Client: This site mixes exposed aromatic rings with charged side chains, so a binder has to displace water without leaving buried charges unpaired. The target is an OmpA family protein from Planctomycetota: MMRRNLLMVVAGMAVSFSVLGCSNNIETENALLKTENGELRTQYKEATSALQAADDDLSRTRGDLRNEQDRSEALQTALDTRPETINVFENIAGVDVELRDKNLALTVASDLLFNSGSATLKNSAKGTLSNVASALNSTYPNQSIVIMGYTDTDKITKSKFKSNWHLAFDRAWSVRDFLVSKGVNKERIAIESWGPTKPLATKAASRRVDIVVVDD

The starting design is a 90-residue minibinder: SFVLSIDIKNDATGDDPDLSGPLTVDTSSDDPDIENFVIRFQPVEKGDYTVTVTNANGDEESKTVPAKEREQVTVTFELDKDFLDAGSFN

Co-folded model of the target and the binder:
Amino acid sequence: MMRRNLLMVVAGMAVSFSVLGCSNNIETENALLKTENGELRTQYKEATSALQAADDDLSRTRGDLRNEQDRSEALQTALDTRPETINVFENIAGVDVELRDKNLALTVASDLLFNSGSATLKNSAKGTLSNVASALNSTYPNQSIVIMGYTDTDKITKSKFKSNWHLAFDRAWSVRDFLVSKGVNKERIAIESWGPTKPLATKAASRRVDIVVVDD
Amino acid sequence: SFVLSIDIKNDATGDDPDLSGPLTVDTSSDDPDIENFVIRFQPVEKGDYTVTVTNANGDEESKTVPAKEREQVTVTFELDKDFLDAGSFN
Repeated sequence: MMRRNLLMVVAGMAVSFSVLGCSNNIETENALLKTENGELRTQYKEATSALQAADDDLSRTRGDLRNEQDRSEALQTALDTRPETINVFENIAGVDVELRDKNLALTVASDLLFNSGSATLKNSAKGTLSNVASALNSTYPNQSIVIMGYTDTDKITKSKFKSNWHLAFDRAWSVRDFLVSKGVNKERIAIESWGPTKPLATKAASRRVDIVVVDD
Repeated sequence: SFVLSIDIKNDATGDDPDLSGPLTVDTSSDDPDIENFVIRFQPVEKGDYTVTVTNANGDEESKTVPAKEREQVTVTFELDKDFLDAGSFN
């Protein structure tokens, strides 16, 4: 009458082993899925952060590109607005032409204009300066003009001039006086003497008169 | 046209000044018989400086101006037509 209890205990243990085996498989799969979800969330955060960083870099690069495009357009506009009047002055023999910012600058070697140690214009220079005066009057009738005198760095030893400053001034003045005689309004002209303080690569190039048209 | 010479001397030394910038001359006229010559320079050394303008006839007008070290100073000459035209003939 009491033999049923031993068999029920053994069967109960076999069922318990089956339940533990299924429970272990479910707990292992749940732990794997939980780890995979954590990794996927981390990967999603990293991808989102990288996307934001790339978007910020793209925005910055587009800003930089826009700034460079604006600078390129400004440079192209400056080139396209180069005065055609430069061509008029470039055709004058013995006159070097450049733009200094917006200002037209004409350079004439002093050896073309004057004998050594002299501020009296050569007769051979008067044709060149007449052409300069005509071009200045037709092209820049109202603009201010600065005539700048320069020397080389050699000390004056052979002339009536007391210094390179005085020689450079009197040379610039002689050019001014001639331009005025050709109809350039004297009230437009200022004189500067730089003397020997702005030498160029050679002494011959250093000895010059600059005629600068100042654009307001 | 006229010939005008400009000379600048340091009164203490009698020498030409060293300049830290350009010698600038502007001209203007509100009166057809008068020309204003505005002369600017920047002597390196402090001192008294005499500016002399000389016409083609050798007549002179002079003004003395004090300057601090490297100070730009301005001297104005009101020169009439008689002074400017003296000694200048075709």

Consultant: Every structure and outcome here is a model's prediction, untested by experiment. Each round edits the parent sequence, meaning the best design so far.

Client: The binder starts without a reliable pose, so its contacts are unknown. Is it worse after K9Y in its first strand, with L19F and P22L in a loop?

Consultant: Yes, it is predicted to bind worse, so the parent sequence stays. There is still no dependable pose to explain why.

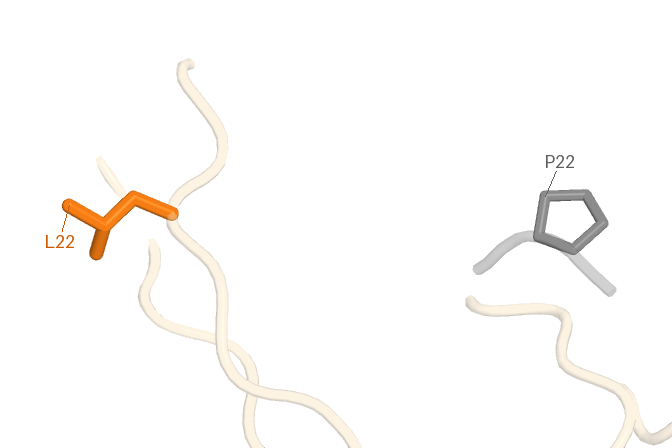
P22L, with the old binder laid onto the new pose, old side chain gray and new orange; target residues, otherwise blue, are too distant to draw. The close-ups each come from a single predicted structure, whose polar contacts are dashed; the description keeps to bonds found in a majority of the models.

Client: L23Q, in the second strand, also without known contacts: keep or toss?

Consultant: Toss; predicted binding worsens. Glutamine is more polar than leucine, but with the binder's placement uncertain, the cause stays open.

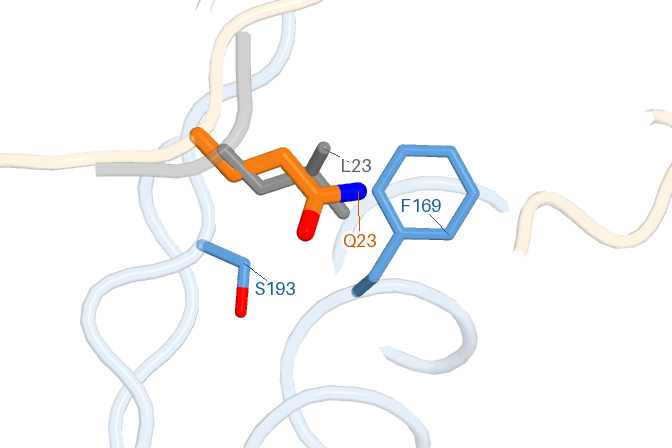
L23Q, with target F169 and S193.

Client: Rate L23I, at that same position: helps, hurts, or neutral?

Consultant: It helps in the model and is carried forward. A credible pose appears, with I23 against target W165 and a backbone-to-backbone hydrogen bond to target S193. Isoleucine branches close to the backbone and favors strands, which may encourage this pairing.

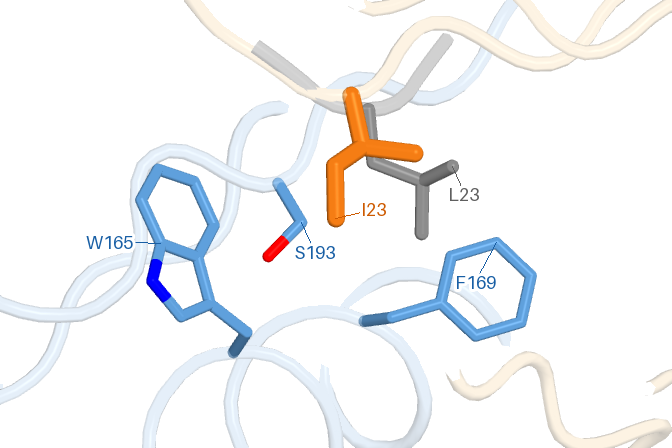
L23I, with target W165, F169 and S193.

Client: Binder S5, in the first strand, grazes target F169 and D170. Is binding worse after S5L?

Consultant: Yes, it is expected to worsen, and the pose becomes uncertain. Leucine may be too bulky or too greasy beside the aspartate.

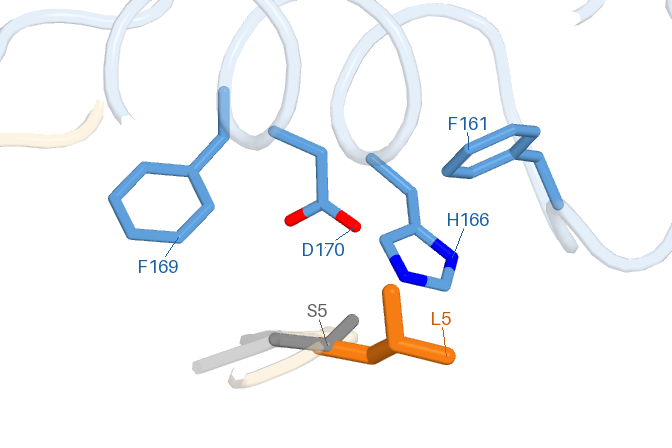
S5L, with target F161, H166, F169 and D170.

Client: The binder's loop residue P22 rests against target E192 and W194. P22V: keep or toss?

Consultant: Toss; computed binding worsens greatly, and no reliable pose remains. Valine is similar in size, so the loss may reflect how proline's ring restrains the loop and fits against tryptophan.

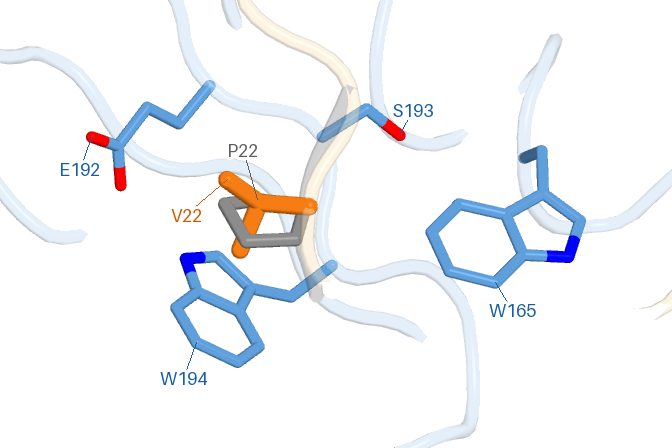
P22V, with target W165, E192, S193 and W194.

Client: In that loop, binder L19 leans on target W165. How does L19E rate?

Consultant: It hurts predicted binding badly and leaves the pose unresolved. A carboxylate is probably a poor substitute for hydrocarbon against that ring, since it is costly to strip of water.

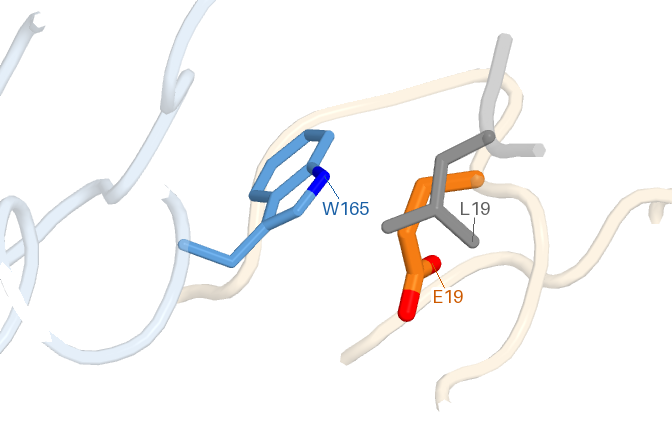
L19E, with target W165.

Client: Back to binder P22, against target E192 and W194. Is the design worse after P22S?

Consultant: Yes, modelled binding is weaker, with no trustworthy pose. Small, polar serine also falls short, which suggests that proline's particular shape matters.

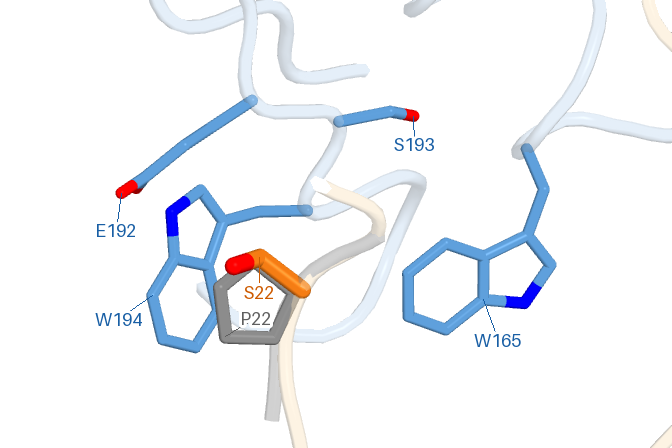
P22S, with target W165, E192, S193 and W194.

Client: Binder D26, in the second strand, only brushes target A190. D26W: keep or toss?

Consultant: Keep; predicted binding improves, and W26 joins the parent sequence. It settles onto target A190, whose small methyl group plausibly leaves room for a broad ring while offering a charge nothing.

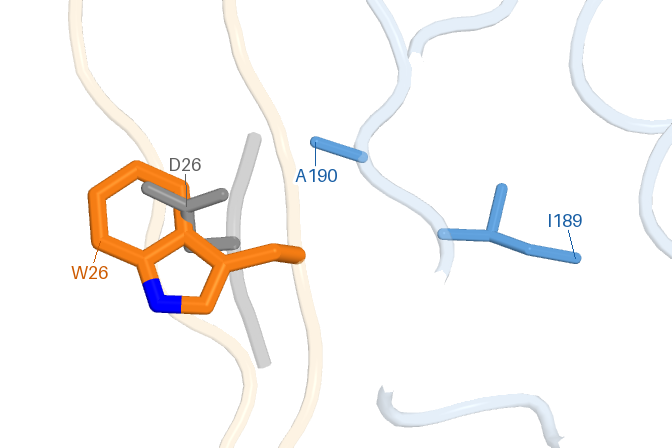
D26W, with target I189 and A190.

Client: The binder's loop residue G21 makes glancing contact with target W165 and W194. Does G21K help, hurt, or do neither?

Consultant: It hurts severely in the prediction. Lysine finds no lasting partner, although binder F2 gains a backbone hydrogen bond to target W173. A flexible, charged chain may fit poorly beside these rings.

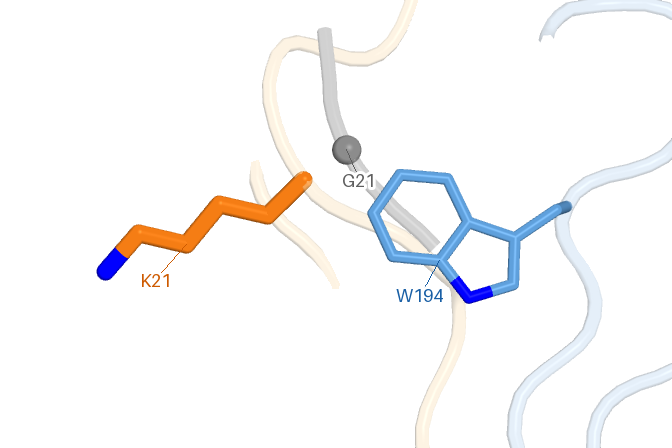
G21K, with target W194.

Client: Take G21F, at that same lightly touching glycine, with E45K, at a loop position lacking steady target contact. Is the binder worse?

Consultant: No, it is predicted to bind far better, and both edits are carried forward. F21 lies against target W165, W194 and T197, while K45 has no stable partner. Binder D7 now meets target K162, binder I8 meets target W165, and binder F2 gains a backbone hydrogen bond to target W173. Covering the aromatic patch is the likelier cause, though this round cannot separate the edits.

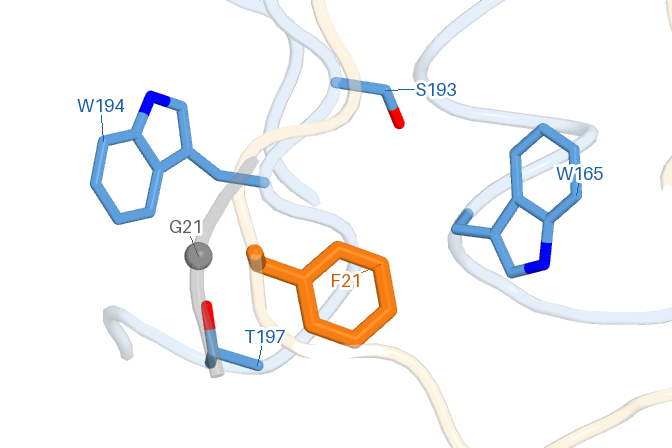
G21F, with target W165, S193, W194 and T197.

Client: In the binder's opening loop, F2 rests on target W173, with backbone hydrogen bonds to it and D177, and L4 skims target F169 and W173. Binder V25, in the second strand, contacts target F169 and pairs backbones with target I191. F2S, L4I and V25L together: keep or toss?

Consultant: Keep all three; computed binding improves. S2 gives up the packing but retains the hydrogen bonds, and I4 sits against target W173. L25 preserves the pairing and reaches target F169, W173 and I191. Binder E35 also gains a salt bridge to target R176. Fuller nonpolar packing may explain the gain, but no single edit can claim it.

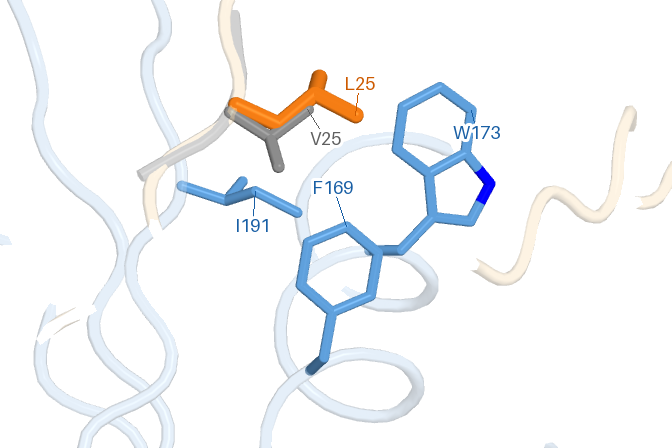
V25L, with target F169, W173 and I191.

Client: In this parent sequence, P22 still lies against target E192 and W194. How do you rate P22I?

Consultant: It hurts predicted binding greatly. I22 holds only target W194, and the pose shifts. Binder S2 trades its hydrogen bond to target W173 for one to D170, and binder V3 replaces I4 on that tryptophan. Binder I6 leaves target W165 and gains a backbone hydrogen bond to target H166. Proline seems to position much more than its own loop.

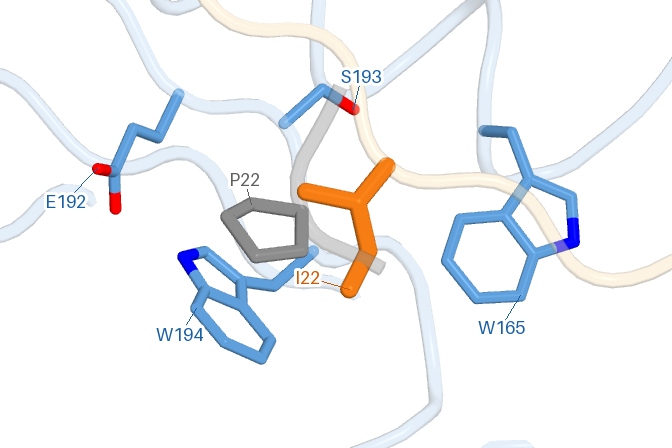
P22I, with target W165, E192, S193 and W194.

Client: Binder D7, in the first strand, and D15, in a loop, form salt bridges with target K162, and D7 also hydrogen-bonds to target H166. Binder E35, in the third strand, bridges target R176 and K186. Is binding worse after D7T, D15E and E35D?

Consultant: Yes, far worse in the model. T7 touches target H166 without the salt bridge, E15 has no steady contact, and D35 retains only target K186. Binder I8 and D16 find new contacts around target H166, but binder I6 and I8 leave target W165. Two edits conserve charge, so reach may matter too, though the blame cannot be divided.

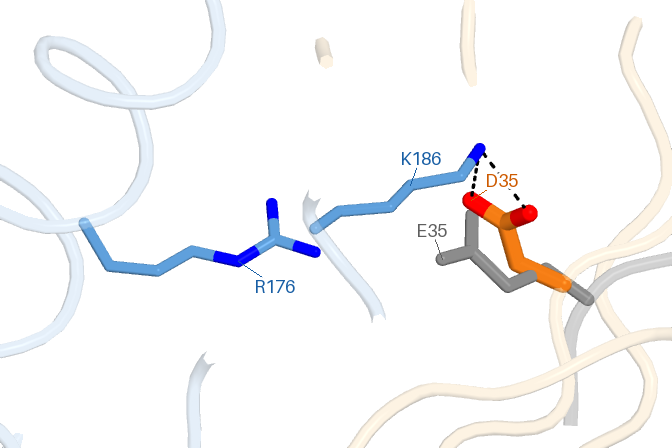
E35D, with target R176 and K186.

Client: Binder I23 contacts target W165 and S193, binder W26 covers target A190, and binder E35 pairs with target R176 and K186. I23L, W26V and E35W: keep or toss?

Consultant: Toss; expected binding falls sharply. L23 keeps those contacts and adds target F169, but V26 scarcely reaches target A190. W35 lies against target K186 and E187 without salt bridges, and binder F21 comes off target W165. Lost charge pairing and lost packing could both contribute.

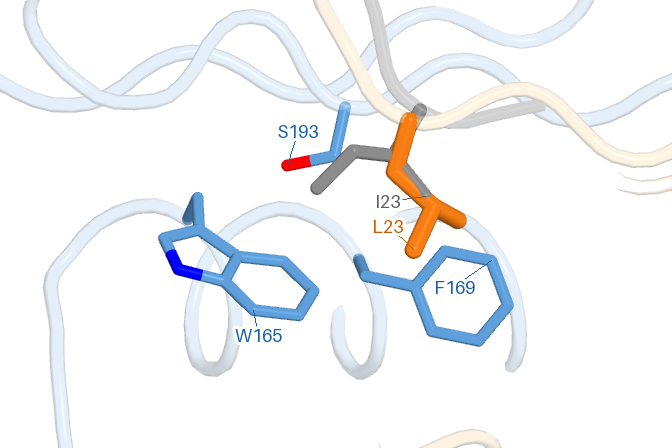
I23L, with target W165, F169 and S193.

Client: Rate E35W alone, replacing the binder's partner for target R176 and K186.

Consultant: It hurts predicted binding severely. W35 rests on target W173 and R176, and the pose moves, with binder I4 sliding from target W173 to F169. This edit suffices for a large loss, probably because a bulky neutral ring cannot replace an acid between positive charges.

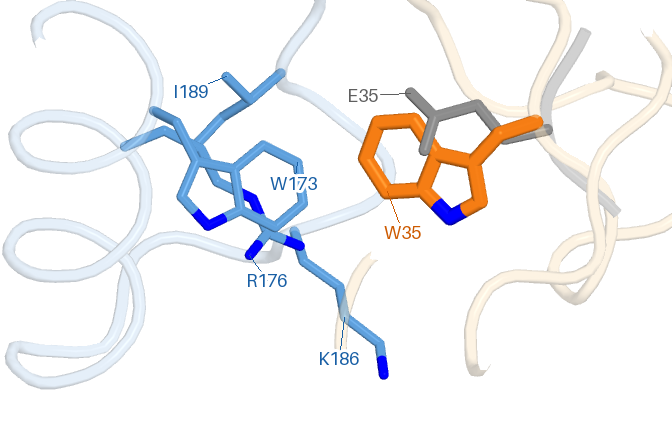
E35W, with the old binder laid onto the new pose, and target W173, R176, K186 and I189.

Client: Binder F21 sits against target W165, W194 and T197. Is the design worse after F21G?

Consultant: Yes, it is predicted to bind far worse. Glycine just grazes target W165, and binder I6 and I8 lose their hold on that ring. Since binder K45 stays, this isolates the phenylalanine, which appears to support neighboring contacts as well as making its own.

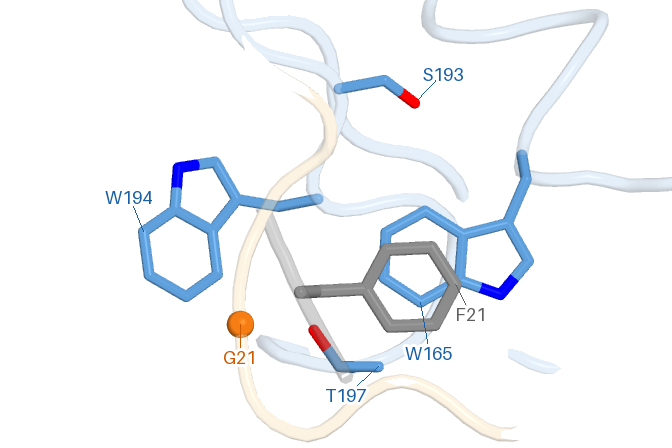
F21G, with target W165, S193, W194 and T197.

Client: Which design comes out best overall?

Consultant: The one carrying F2S, L4I, G21F, L23I, V25L, D26W and E45K. It has a confidently modelled interface and is predicted to bind far better than the start: SSVISIDIKNDATGDDPDLSFPITLWTSSDDPDIENFVIRFQPVKKGDYTVTVTNANGDEESKTVPAKEREQVTVTFELDKDFLDAGSFN

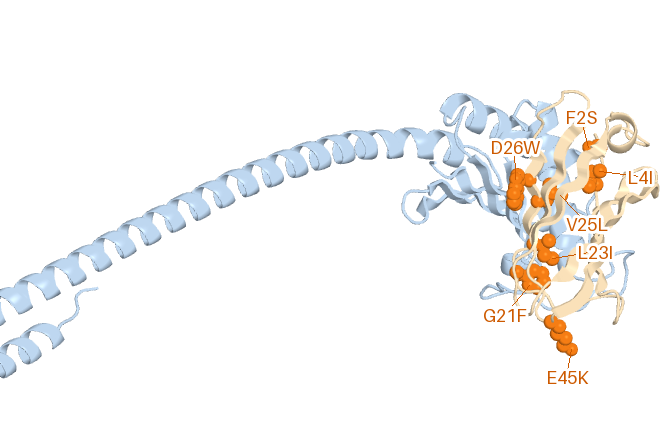
The final complex, with the target pale blue, the binder pale orange and side chains that differ from the start as orange spheres.

Client: So what does this target want from a binder?

Consultant: The predictions favor a strand paired with the backbone of target I191 and S193, carrying nonpolar side chains: isoleucine at binder position 23, tryptophan at 26 and, less certainly, leucine at 25. In the preceding loop, they favor leucine at 19 and an aromatic ring at 21 over target W165, with proline at 22 against target W194. Binder I4, I6, I8 and F37 add cover along the target's aromatic helix face, though none is assessed alone.

Around that core, they favor acids with the appropriate reach: glutamate at 35 for target R176 and K186, and probably aspartates at 7 and 15 for target K162. They argue against charge at binder positions 19 or 21, glycine at 21, leucine at 5, glutamine at 23, a bulky neutral ring at 35, and replacing the proline at 22.